# Mutations in a minibinder for a bacterial DUF3052 domain-containing protein

Target, a bacterial DUF3052 domain-containing protein: MQIFATRLAELRAFAKKLPKHAAPNALLWISYPKKTSKTGSDLSRDVIREAMNSTGWRAVSIAAIDEVWSALRFRPAAHVGSRSKRGPG

Starting minibinder: HLYESRVPLDTKKYGYFEVRVTASPKGISALLVPSNPAKGEDSKAVRRFMRLAMRLMRMALSVSKLSKKDLKELKKLMKEIKKAMKEIEKEANQ

A model of the two together, with the target as the first chain:
Amino acid sequence: MQIFATRLAELRAFAKKLPKHAAPNALLWISYPKKTSKTGSDLSRDVIREAMNSTGWRAVSIAAIDEVWSALRFRPAAHVGSRSKRGPG
Amino acid sequence: HLYESRVPLDTKKYGYFEVRVTASPKGISALLVPSNPAKGEDSKAVRRFMRLAMRLMRMALSVSKLSKKDLKELKKLMKEIKKAMKEIEKEANQ
Repeated sequence: MQIFATRLAELRAFAKKLPKHAAPNALLWISYPKKTSKTGSDLSRDVIREAMNSTGWRAVSIAAIDEVWSALRFRPAAHVGSRSKRGPG
Repeated sequence: HLYESRVPLDTKKYGYFEVRVTASPKGISALLVPSNPAKGEDSKAVRRFMRLAMRLMRMALSVSKLSKKDLKELKKLMKEIKKAMKEIEKEANQ
């Protein structure tokens, strides 16, 4: 799934409807205005990551789309966090 | 807020679409859920929707103080988007 958002309020409203138990291979791309676009958007990598913390989705990578848009790639947190295991200690 | 609209459309043939917009004196905020890129690229209705939706997103990025003219243009654009979404729905039900 891919979305484009211009401000945090719309992203938060959409995020409330995201499934918390998505399939392990599910992907979500959130595209937002680049800082250099000078749009006055309240979205950034860190803002989006924080807004998504309670949704069960975790950011795993970032990409530039074009001169206006950047995108964060998200996966279900259970898929990302499944590598925890007993270490050597 | 001076204007608010949320238009979801769920189709099996072309996937899920959503447009959200909120307008206030401080500007326009918008969210777009586009079609699945692997679906609908040959559909005239889906291509028209995508052109209109990206125009909405550019308008939202460019407006920093909402004028009455901007609000009128926004409402007109949203009518065109809703019309394109109805055409997608018709095509998807064939």

All structures and binding effects described here were computed, and only experiments could confirm them.

## S29N

Binder S29, in the third strand, lay against target R7 and hydrogen-bonded to target E10. Replacing it with asparagine was predicted to weaken binding greatly, and no reliable complex emerged. The larger amide may not have fitted where the hydroxyl did, so serine stayed.

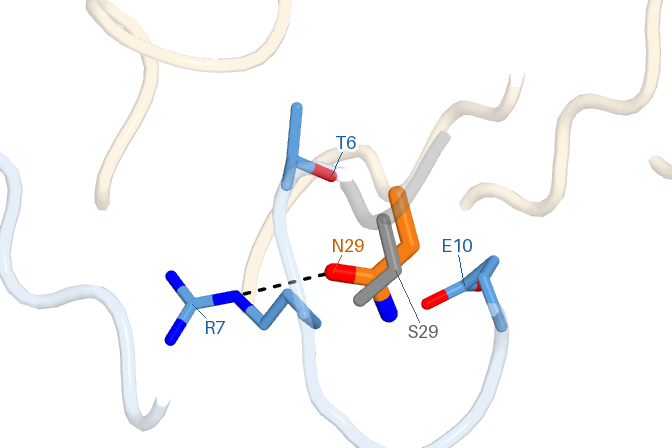
S29N beside target T6, R7 and E10, with the old side chain gray, the new one orange and target residues blue. Here and below, any dashes link polar atoms that lie close in one sampled model; some don't hold up in repeat predictions, and the text doesn't count them.

## S29P

Proline was tried in place of the same serine next to target R7 and E10. By the model, this variant was far less likely to bind. Proline lacks both a hydroxyl and a backbone NH, and its ring probably distorted the strand.

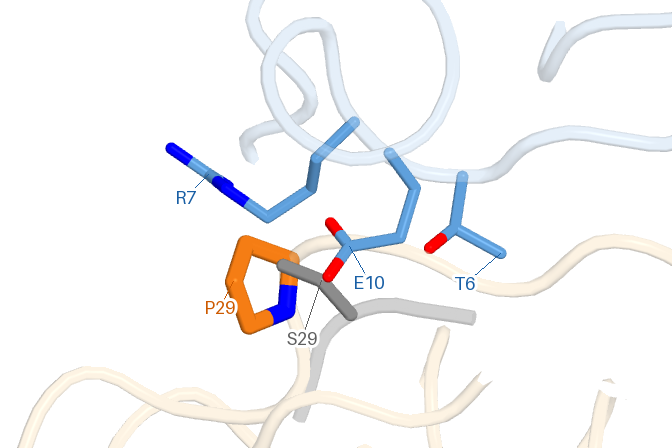
S29P near target T6, R7 and E10, overlaid on the earlier pose.

## L31Y

Binder L31, further along that strand, packed against target E10 and F14. With tyrosine there, the variant was predicted to bind worse, and its placement was uncertain. A rigid ring with a polar tip may have suited the space less well than leucine.

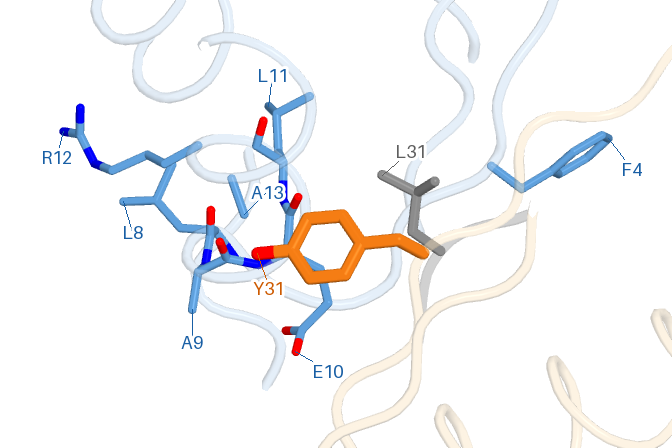
L31Y among target F4, E10, L11 and A13, overlaid on the earlier pose.

## L61F

From the second helix, binder L61 touched target T6, P33, T39 and W69. The modelled interaction got much weaker with phenylalanine. No dependable pose was found, but the ring was plausibly too bulky for this cluster.

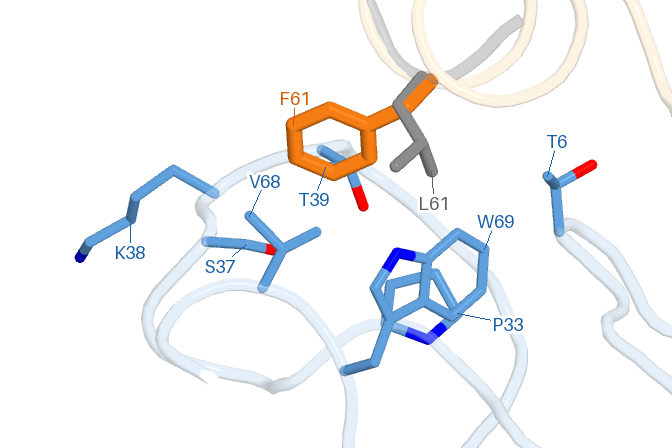
L61F near target T6, P33, T39 and W69, overlaid on the earlier pose.

## A30V

Binder A30 hydrogen-bonded through its backbone to target T6. Mutation to valine was predicted to be harmless but brought no gain, so alanine stayed. The hydrogen bonds survived, although binder M57 lost contact with target A5. Bonding through the main chain likely left some latitude for a compact side chain.

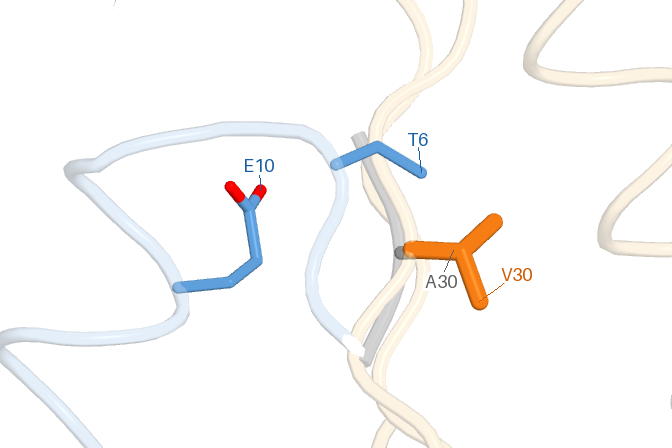
A30V beside target T6 and E10.

## A30Y

The same alanine, paired with target T6, was next changed to tyrosine. This was predicted to be very harmful, and the model could not settle on a complex. Since valine had been tolerated, the much larger ring probably crowded the paired backbones.

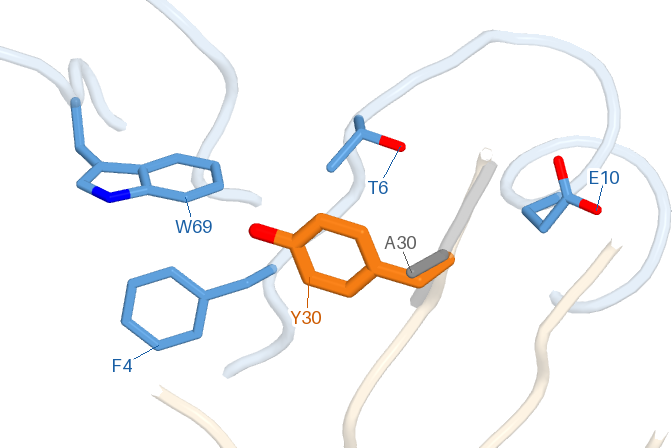
A30Y near target F4, T6, E10 and W69, overlaid on the earlier pose.

## S29A

Alanine removed the hydroxyl through which binder S29 bonded to target E10. The variant was less likely to bind, by the model, though it fell less far than those with asparagine or proline. Its pose was unreliable, but the pattern suggested that both the hydrogen bond and small size mattered in the starting design.

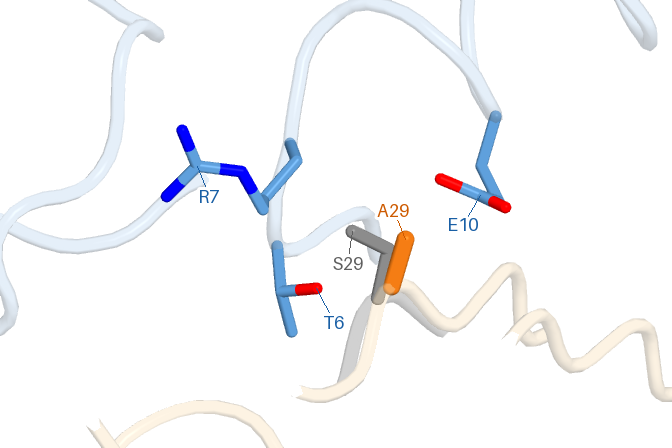
S29A near target T6, R7 and E10, overlaid on the earlier pose.

## P34G

Binder P34, in the third strand, rested on target Q2 and F4. Changing it to glycine was predicted to strengthen binding, and this became the best design so far.

G34 formed a backbone hydrogen bond with target Q2. New packing also appeared between binder Y16 and target F14, binder L31 and target I3, and binder V33 and target M1. Removing the proline ring freed a backbone NH, which probably let the strands pair further.

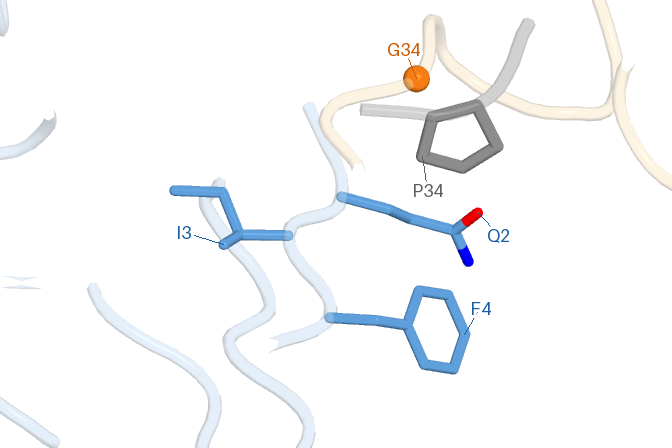
P34G alongside target Q2, I3 and F4.

## E18F, A30V, L31K and L61F

These mutations were made together in the G34 design. Binder E18 had touched target F14, A30 had paired with target T6, L31 had packed on target I3, E10, L11 and F14, and L61 had met the cluster around target W69.

The combination was predicted to bind far worse and gave no trustworthy pose. L61F, earlier unfavorable alone, was one suspect, but the loss could not be assigned to a single mutation.

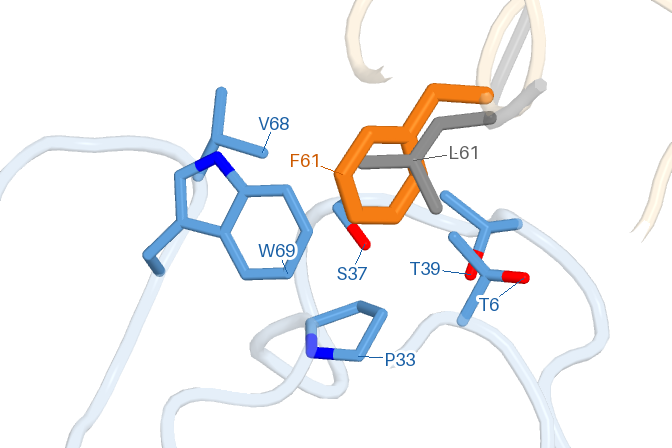
L61F near target T6, P33, T39 and W69, overlaid on the earlier pose.

## L31K

Lysine alone then replaced binder L31 among target I3, E10, L11 and F14. The modelled interaction weakened sharply. Although target E10 offered an opposite charge, the other neighbors were hydrophobic, and placing a charged amine among them was probably costly.

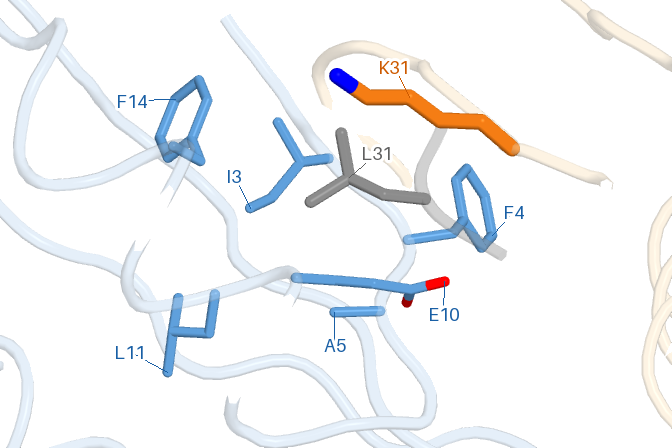
L31K among target I3, E10, L11 and F14.

## R6E, V7A, S29A and L61V

In the first strand, binder R6 sat near the like charge of target K17, while binder V7 made no consistent target contact. Binder S29 by now packed only on target R7, and L61 still touched target T6, P33, T39 and W69. Together, the four mutations were predicted to be helpful, and all entered the best design so far.

Binder E6 and E18 both formed salt bridges with target K17. The smaller V61 exchanged target T6 for V68, while A29 stayed against target R7 and A7 remained uninvolved. Binder L31 gained target A5 but lost I3, and binder R20 left target A13 and F14.

Turning repulsion into attraction was a plausible benefit, though the credit could not be divided. S29A may have been tolerable here because serine's hydrogen bond to target E10 had already gone.

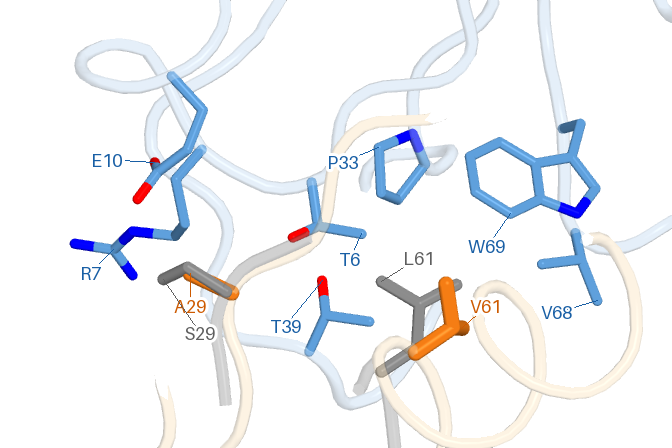
L61V and S29A with target R7, P33, T39, V68 and W69.

## T22I, S35M, M54L and A60G

Binder T22 grazed target E10, and A60 grazed target T6 and T39. Binder S35, in a loop, packed on target M1 and bonded to its backbone, while helical M54 lay on target F4. Mutating all four made binding far less likely, by the model. Glycine may have loosened the helix, but without a credible pose the cause remained open.

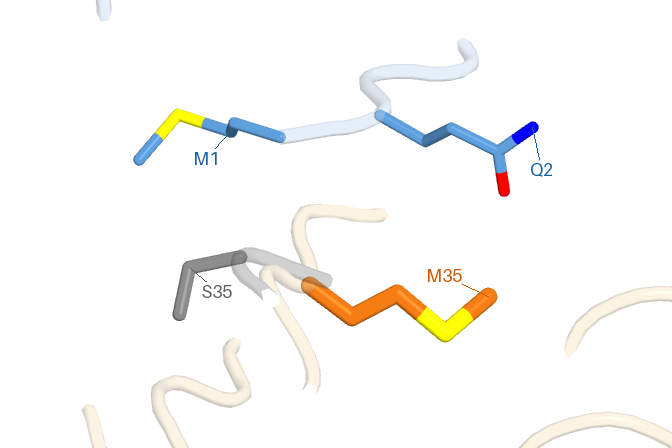
S35M near target M1 and Q2, overlaid on the earlier pose.

## V33A

Binder V33 packed against target M1, I3 and F14. Trimming it to alanine was predicted to weaken binding severely. Losing two methyl groups probably left this hydrophobic patch underfilled, and alanine also favors strands less than valine does.

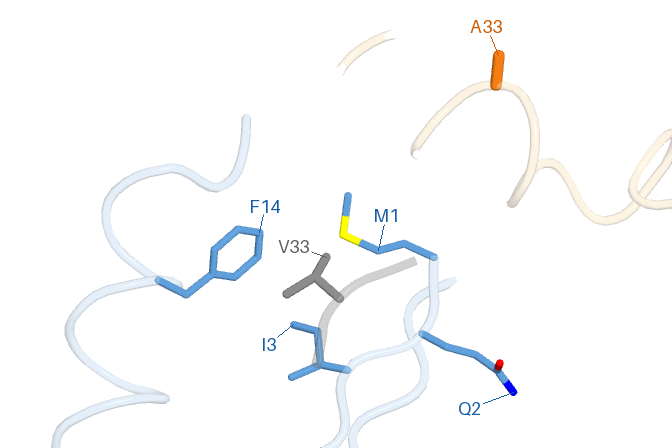
V33A near target M1, I3 and F14, overlaid on the earlier pose.

## L31I

At this stage binder L31 touched target A5 and F14. With its isomer isoleucine, the modelled interaction got stronger, giving a new best design so far.

I31 kept both contacts and added target I3 and E10. Branching nearer the backbone suits a strand and probably improved the fit, while retaining the aliphatic character that tyrosine and lysine had given up.

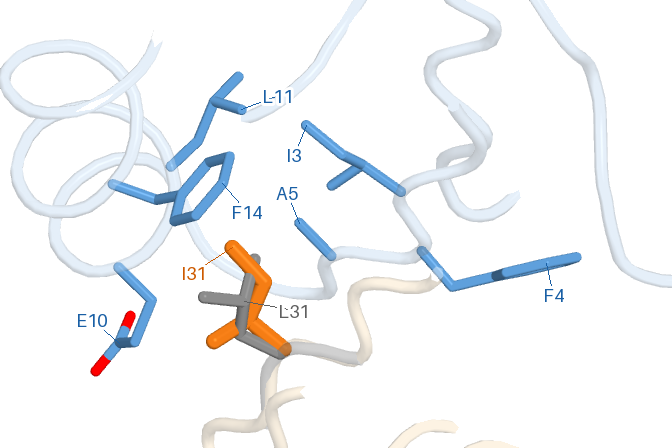
L31I among target I3, A5, E10 and F14.

## E18M, A30Q, V33M and M57Q

In the I31 design, binder E18 formed a salt bridge with target K17, and A30 paired with target T6. Binder V33 covered target M1, I3 and F14, and M57 covered target F4, A5 and W69.

The variant carrying all four mutations was predicted to bind much worse, with no clear docking position. Reshaping one hydrophobic contact while making another polar could have explained this, though neither change was tested alone.

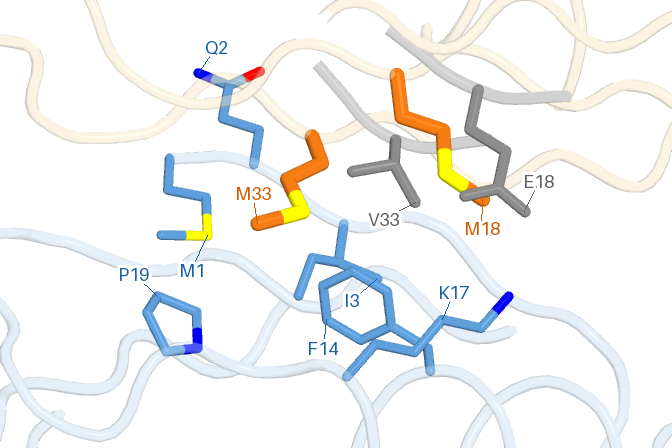
V33M and E18M with target M1, I3, F14 and K17.

## A30S, I31W, A60G and S62I

Binder A30 bonded to target T6, and I31 packed on target I3, A5, E10 and F14. In the second helix, binder A60 and S62 only brushed target T6 and T39, respectively. This set of mutations was predicted to be strongly harmful. Tryptophan may have overfilled the site that had disfavored tyrosine, but the uncertain structure and accompanying changes prevented a firm explanation.

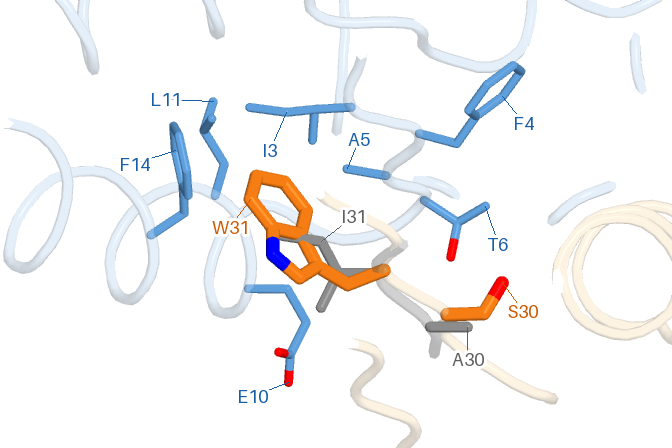
I31W and A30S with target I3, A5, T6, E10 and F14.

## Y16W, L32I, S35P and A60R

Binder Y16 packed on target F14 and H21, while L32 both lay against target F4 and paired with its backbone. Binder S35 touched target M1, and A60 skimmed target T6. With all four mutated, the modelled interaction became far weaker. Proline might have disturbed the backbone just beyond the paired strand, but no usable contacts were available to explain the result.

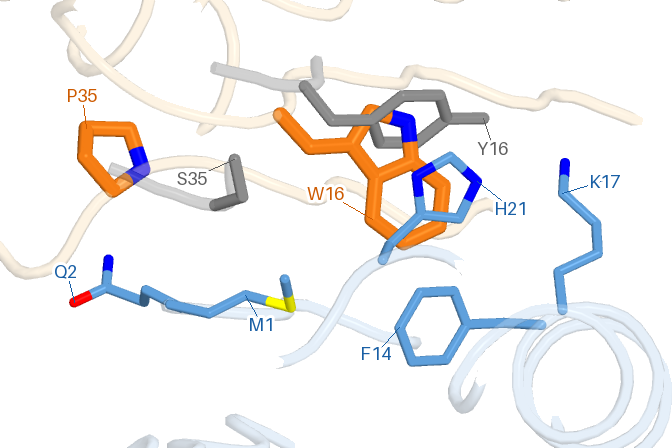
Y16W and S35P with target M1, Q2, F14 and H21.

## E18M

Methionine alone replaced binder E18, the salt-bridge partner of target K17. Predicted binding was essentially unchanged, and glutamate was retained. M18 packed on target F14 instead, perhaps offsetting the lost charge pair. This suggested that the earlier group containing E18M had suffered mainly from its other mutations.

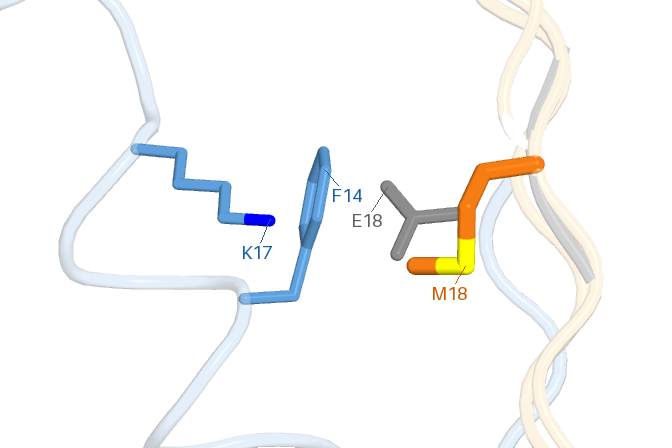
E18M beside target F14 and K17.

## The final design and what the target favors

The best design overall carried R6E, V7A, S29A, L31I, P34G and L61V. It had a confidently modelled interface and was predicted to bind far better than the start.

Final minibinder: HLYESEAPLDTKKYGYFEVRVTASPKGIAAILVGSNPAKGEDSKAVRRFMRLAMRLMRMAVSVSKLSKKDLKELKKLMKEIKKAMKEIEKEANQ

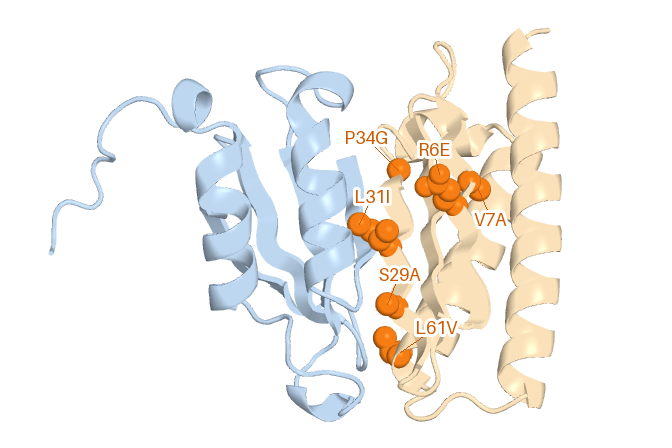
The final complex, with the target pale blue, the binder pale orange and side chains that differ from the start as orange spheres.

The predictions favor a binder strand paired with the target's N-terminal segment, with binder positions 30, 32 and 34 bonding to the backbone of target T6, F4 and Q2. They favor small residues at 29, alanine or valine at 30, and glycine over proline at 34. Branched aliphatic side chains, I31 and V33, suit the patch around target I3 and F14, which binder Y16 also touches.

Binder L32, M54 and M57 provide hydrophobic cover for target F4, while M57 and a modestly sized aliphatic residue at 61 meet target W69. Acidic residues near target K17 appear suitable, although the evidence is weaker and methionine served equally well at binder 18.

The changes to avoid, by the model, are proline or asparagine at binder 29, aromatic rings at 30, 31 or 61, lysine at 31, and shrinking 33 to alanine.